Editing a minibinder against an MmcQ/YjbR family protein

Target, an MmcQ/YjbR family DNA-binding protein from Eubacteriales, or possibly one domain of it: MNATAKEVMEYCLTKKDAYIEYPFGEIPIVFKVRKKIFAELYPNPEDYKITLKCDMVLADFYREQYPSIVVRGYHCPPVQQPYRNTIWIDRINKEILFDMIDHSFLQVIKSLPKREQIDFSEYL

Starting binder, 66 residues: MSDEEREEYADELRAYARRFLGGRPRLLAGFTPRQVEYMLDDLLSDPPTAEDPDRLFSALAWYAER

Computed backbone of the complex, before any changes:
Amino acid sequence: MNATAKEVMEYCLTKKDAYIEYPFGEIPIVFKVRKKIFAELYPNPEDYKITLKCDMVLADFYREQYPSIVVRGYHCPPVQQPYRNTIWIDRINKEILFDMIDHSFLQVIKSLPKREQIDFSEYL
Amino acid sequence: MSDEEREEYADELRAYARRFLGGRPRLLAGFTPRQVEYMLDDLLSDPPTAEDPDRLFSALAWYAER
């Protein structure tokens, strides 16, 4: 696993109550909070990608700003793809990538019942 | 729709999806039960597929053809 992928995994795991699953073996590595997925890391050698949840309007913006680096979440069913971006993690500024991870985590937290969102007030 | 109504509806859709798949054991035969639960977890955490059974089953059909 390359250094960028290790940093991305570590960053995802800094999120409160984040945990990993391997539903398909080694690829993808799935990061969840409260049973909801916020990141899917595809650690294929020389082709490392991550799929993240994103507001539909912002997702379009990122894809326009970073063509061929940020694309629709093509690993997901078509109905989900407008709300997902897949990013080549070695080809993008790390600060921007971490902002996208933050956004994905927040999208998931905001989808939780209000009573559960209270436990994540530090991110809201 | 309130958070509570959305959660209850998603729980109902999960139960319905499990009954649907239970009657069609070959539909997702290329996937383990754990992988099927992963798909349901993902699909039922998103408003488009968590609020519309047609979209949920369309997504499951897409997986079945992969």

The site had two neighbouring nonpolar patches. Binder helix 2 laid Y38 against target P23, F24, V30 and I37, while helix 3 set W62 along target H75 to P78. Around them, binder acids formed salt bridges with target K32, R84 and R115. All structures and binding outcomes here are predictions, with no affinity measurements behind them.

1. T49S left predicted binding about unchanged. Threonine and serine alike only grazed target V79 and Q80 from this binder loop, so the methyl group apparently contributed little. The starting design remained the reference, the best design so far.

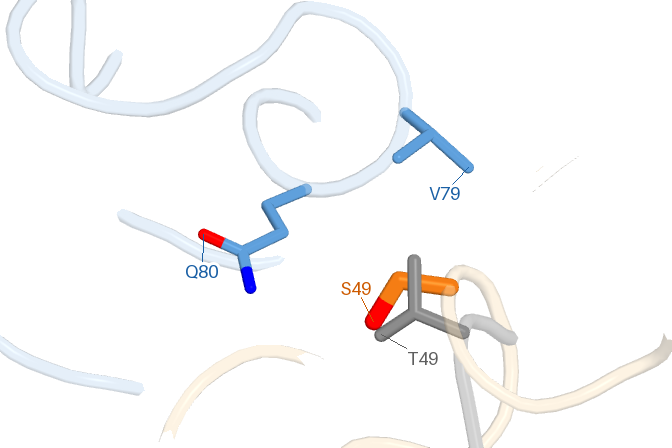
T49S beside target V79 and Q80, with the old side chain gray, the new one orange and target residues blue. Only one of the repeated predictions is pictured each time, with dashes for its possible hydrogen bonds; the discussion ignores those that don't recur across predictions.

2. E7D+P33R+Q35A+W62Y was predicted to bind far worse. In the reference, binder E7 paired with target R115, Q35 hydrogen-bonded to the target P23 backbone, and W62 covered target H75 to P78; binder P33 had no stable contact. The candidate could not be placed reliably. Shrinking these contacting side chains plausibly hurt, but no single edit could be blamed.

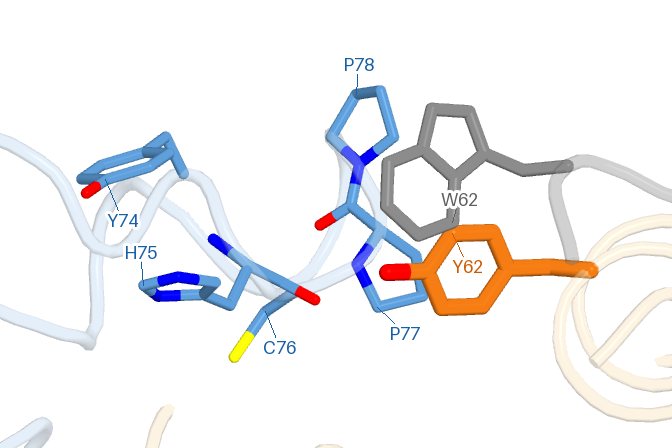
W62Y laid onto the reference pose, with target Y74, H75, C76, P77 and P78.

3. T49S+E65R ranked higher and became the reference. Binder S49 still only brushed target V79 and Q80, and position 65 in helix 3 made no lasting contact before or after, although binder D46 gained packing against target Q80. Since T49S alone was neutral, the charge reversal probably mattered, by a route the contacts did not reveal.

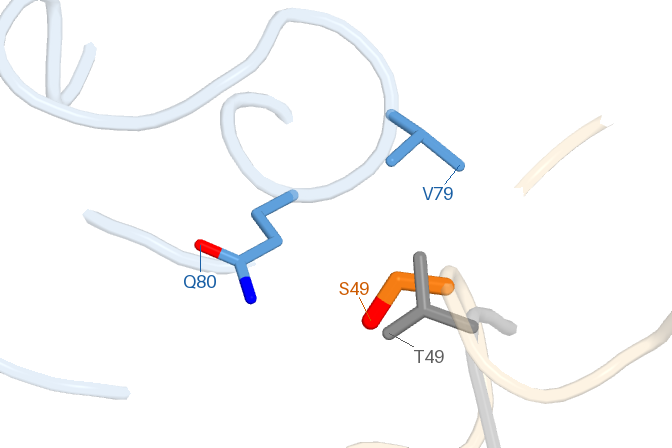
T49S near target V79 and Q80.

4. F31R was predicted to weaken binding. The binder's loop phenylalanine had rested against target F24, whereas arginine found no steady partner. The hydrogen bond from binder Q35 to the target P23 backbone also disappeared, suggesting that the aromatic pairing had helped seat the start of helix 2.

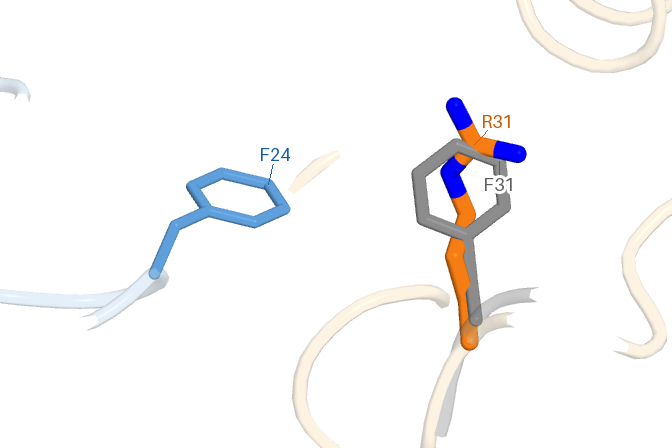
F31R beside target F24.

5. With E7Y+Y38W, computed binding went down. Binder Y7 leaned on target P113 in place of the salt bridge to R115. Binder W38 kept target P23, F24 and I37 and also reached V30. Either the lost charge pair or the bulkier ring could have outweighed the added packing.

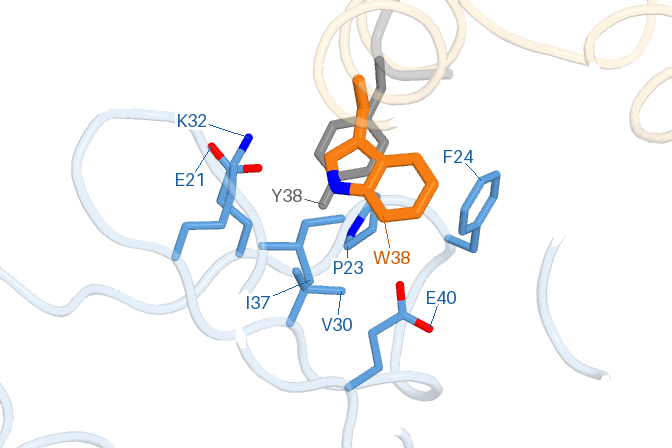
Y38W among target E21, P23, F24, V30, K32, I37 and E40.

6. R26D ranked about level with the reference and was not kept. Neither side chain engaged the target from this binder loop, which probably explained why even a charge reversal was tolerated.

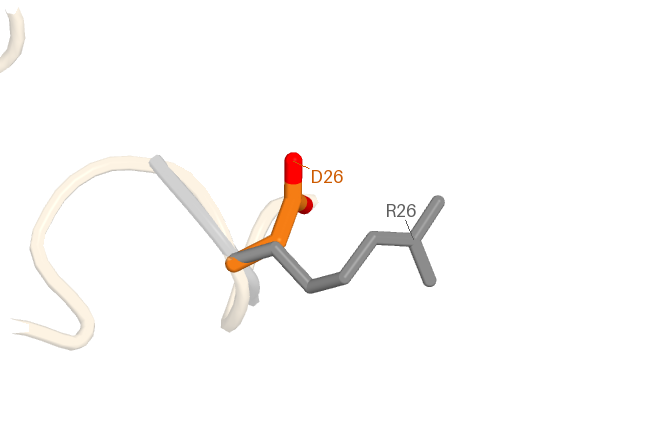
R26D, with no target residue near enough to draw.

7. S2D+Y16R+Q35A+R55I ranked lower. Binder S2 and Y16 had made no consistent contact, but Q35 had met target P23 and F24, and R55 had lain against target V79. Alanine cannot supply glutamine's side-chain hydrogen bond, which was one possible cost, but the modelled placement was too uncertain to show the new contacts.

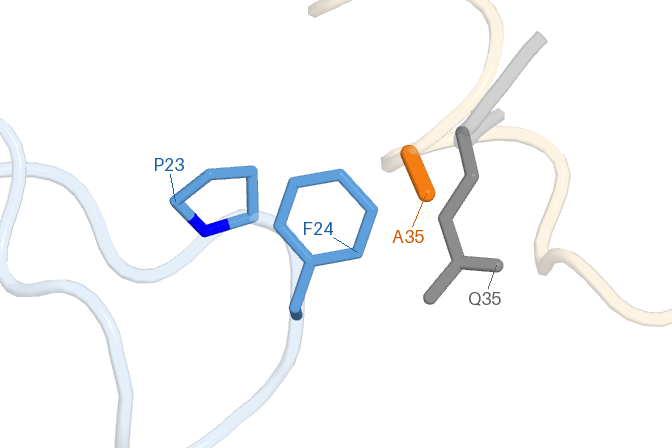
Q35A beside target P23 and F24.

8. Predicted affinity fell sharply with Y38N+M39F+W62V+Y63M. Binder Y38 and M39 had shared target F24, while binder W62 and Y63 had shared target P77. No dependable pose emerged. Replacing large rings with a small amide and a short branched side chain probably stripped cover from both patches at once, though the individual effects were inseparable.

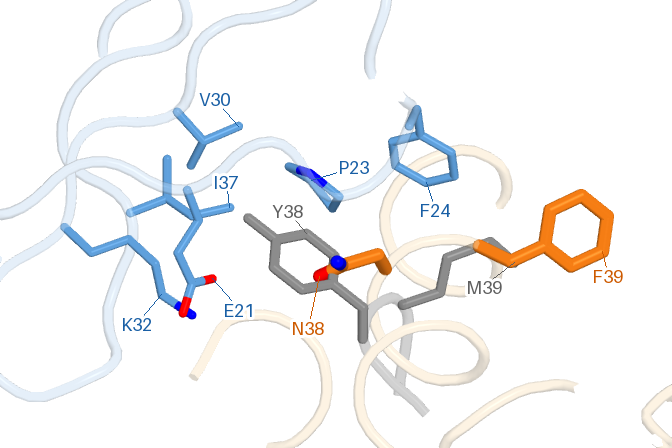
Y38N+M39F laid onto the reference pose, with target E21, P23, F24, V30, K32 and I37.

9. R55W was predicted to strengthen binding greatly and was carried forward. Both side chains reached from helix 3 to target V79, but a broad, uncharged indole probably suited the valine's methyl groups better than a flexible arginine did. Binder P48 switched from target Y83 to V79. Binder D46 lost its packing against target Q80 and its salt bridge to R84, evidently an affordable price.

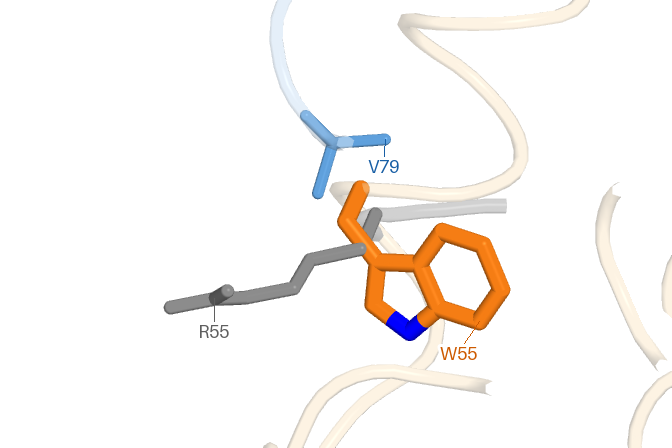
R55W against target V79.

10. D3L+A59T ranked far lower. In helix 1, binder L3 still touched target P113 but lacked the aspartate's hydrogen bond to the K114 backbone. Binder T59 stayed on target P77, where its branched side chain may have fitted less easily than alanine. Binder Y38 gained a hydrogen bond to target E21, but binder E7 and D42 lost their polar links to target R115 and Q80, respectively. Either edit could have been responsible.

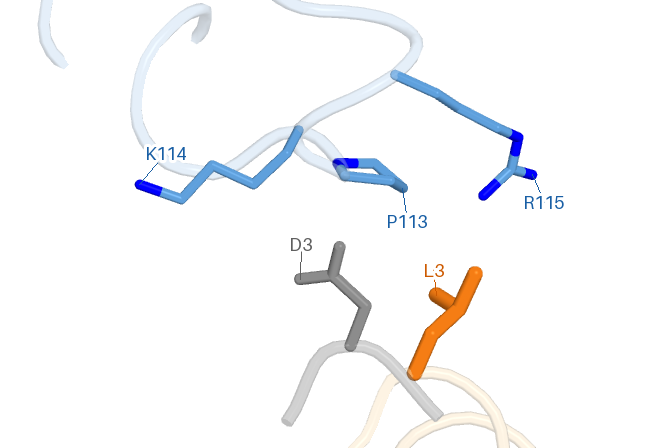
D3L beside target P113, K114 and R115.

11. W62D sent computed binding steeply down. The binder's indole had spanned target H75, C76, P77 and P78, and without it the complex could not be modelled with confidence. Proline rings stack well on aromatic faces, and a small, charged aspartate presumably offered no substitute.

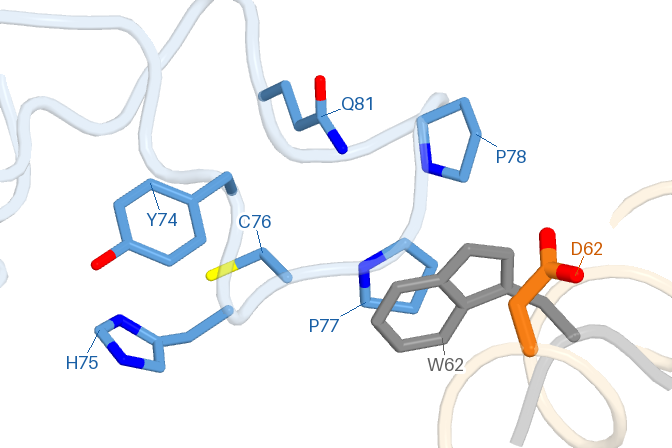
W62D with target Y74, H75, C76, P77, P78 and Q81.

12. D3F+W62L was predicted to bind much worse. Binder L62 retained only target P78, and binder F3 touched target P113 without the hydrogen bond to K114. The binder shifted, making some new nonpolar contacts but bringing its D42 near the like-charged target E40 and parting its E7 from target R115. This suggested that hydrophobicity alone was insufficient at one or both positions.

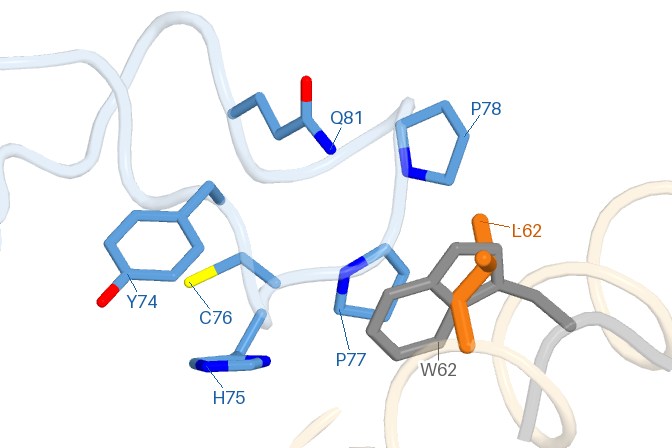
W62L with target Y74, H75, C76, P77, P78 and Q81.

13. Predicted affinity rose with Y38F, which joined the reference. Binder F38 kept target P23, F24 and I37 and added V30. Dropping the hydroxyl probably let the ring settle better into this nonpolar patch. Tryptophan had also reached V30 in candidate 5, but the accompanying E7Y prevented a clean comparison.

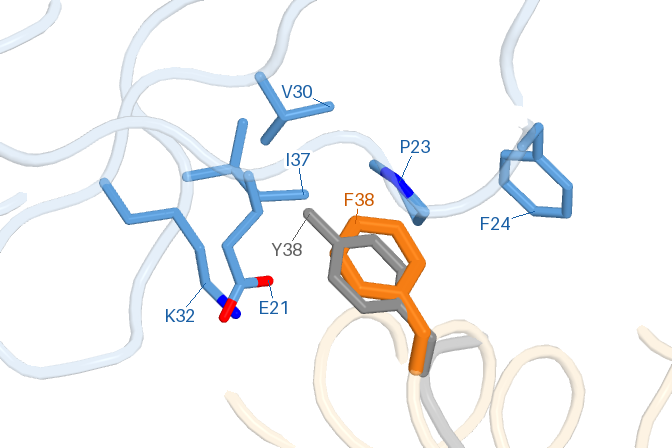
Y38F among target E21, P23, F24, V30, K32 and I37.

14. P48E was predicted to weaken binding severely. The binder's loop proline had sat against target V79, whereas glutamate made no sustained contact. Binder M39 also left target F24, and binder D42 lost its hydrogen bond to target Q80. Proline's rigidity may have helped hold helices 2 and 3 in register.

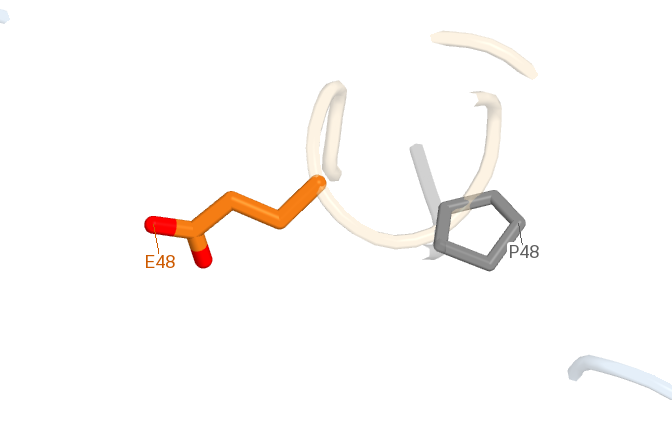
P48E, with the old binder laid onto the new pose and no target residue near enough to draw.

15. Computed binding went up with E4D+A10I+Y63L+R66Q, and all four edits were kept. Only binder position 63 touched the target, with leucine taking over tyrosine's contact with P77. Binder L43 also reached target P77, while binder D42 gained a salt bridge to target R84 and exchanged its hydrogen bond to Q80 for one involving the backbone. A subtle repacking seemed plausible, but no edit could be credited alone.

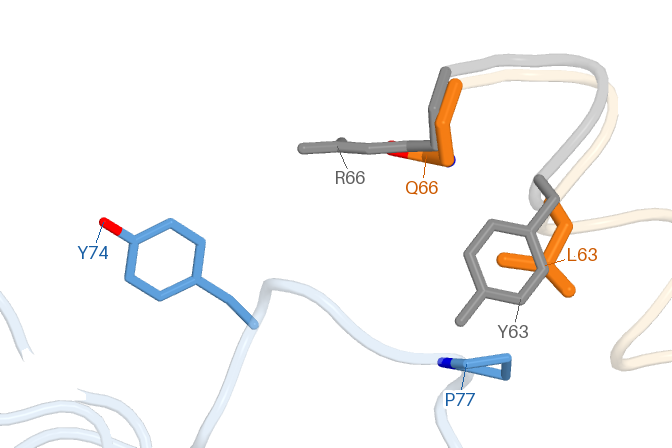
Y63L+R66Q near target Y74 and P77.

16. P48E, made on the updated reference, ranked far lower. Binder P48 had by now only skimmed target V79, and glutamate again found no partner, while binder D42 ended up close to target E40. So large a penalty for so slight a contact supported the idea that proline mattered through loop shape, although the added negative charge might also have hurt.

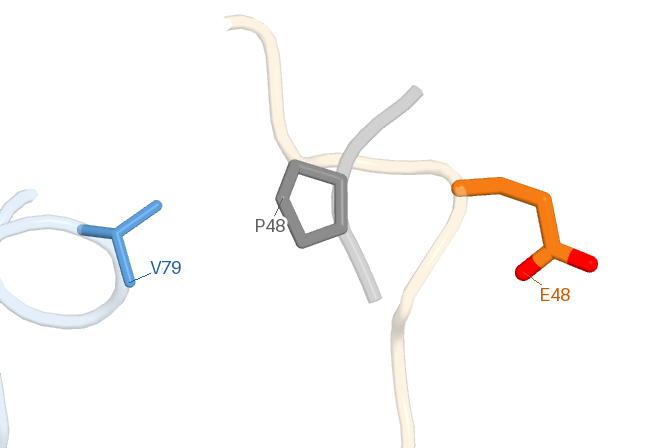
P48E near target V79.

17. F38L+M39Q+D46N+L63F was predicted to bind far worse. Binder F38 had covered target P23, F24, V30 and I37, with M39 assisting at F24. Binder L63 had met target P77, and binder D46 had scarcely reached target S111. The candidate's position was unresolved. A smaller side chain at 38 and a polar one at 39 plausibly undermined the F24 patch, but the other edits could have contributed.

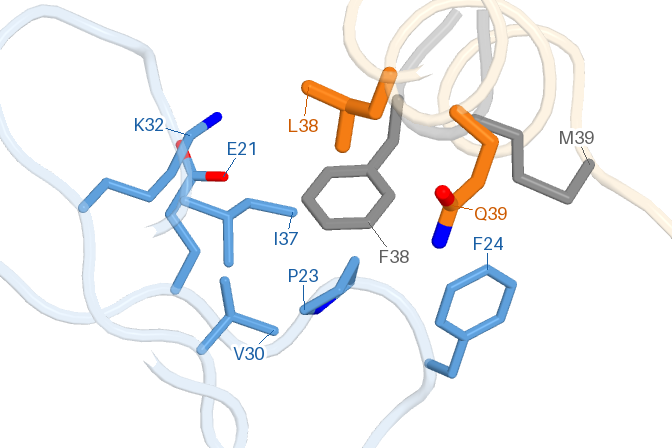
F38L+M39Q laid onto the reference pose, with target E21, P23, F24, V30, K32 and I37.

The best design was candidate 15, carrying E4D+A10I+Y38F+T49S+R55W+Y63L+E65R+R66Q. It ranked far above the start, and its interface was predicted with confidence.

Final binder: MSDDEREEYIDELRAYARRFLGGRPRLLAGFTPRQVEFMLDDLLSDPPSAEDPDWLFSALAWLARQ

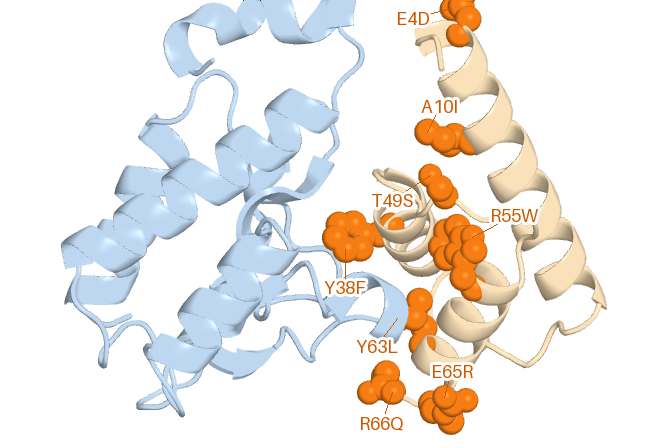
The final complex, with the target pale blue, the binder pale orange and side chains that differ from the start as orange spheres.

The predictions favored a binder that covered both nonpolar patches with aromatic rings. Around target F24, that meant phenylalanine at binder positions 31 and 38, accompanied by M39 and the hydrogen-bonding Q35. Along target H75 to V79, it meant tryptophan at binder positions 55 and 62, with L43, A59 and L63 gathered around target P77. Single edits supported the choices at 31, 38, 55 and 62, along with proline at 48.

The favored design also kept acids at binder positions 3 and 7 facing target K114 and R115, and at 42 facing target R84, though none was tested alone. The predictions argued against putting charged residues in place of the contacting rings or the loop proline and, less directly, against shrinking those rings or trading the contacting acids of helix 1 for hydrophobic bulk.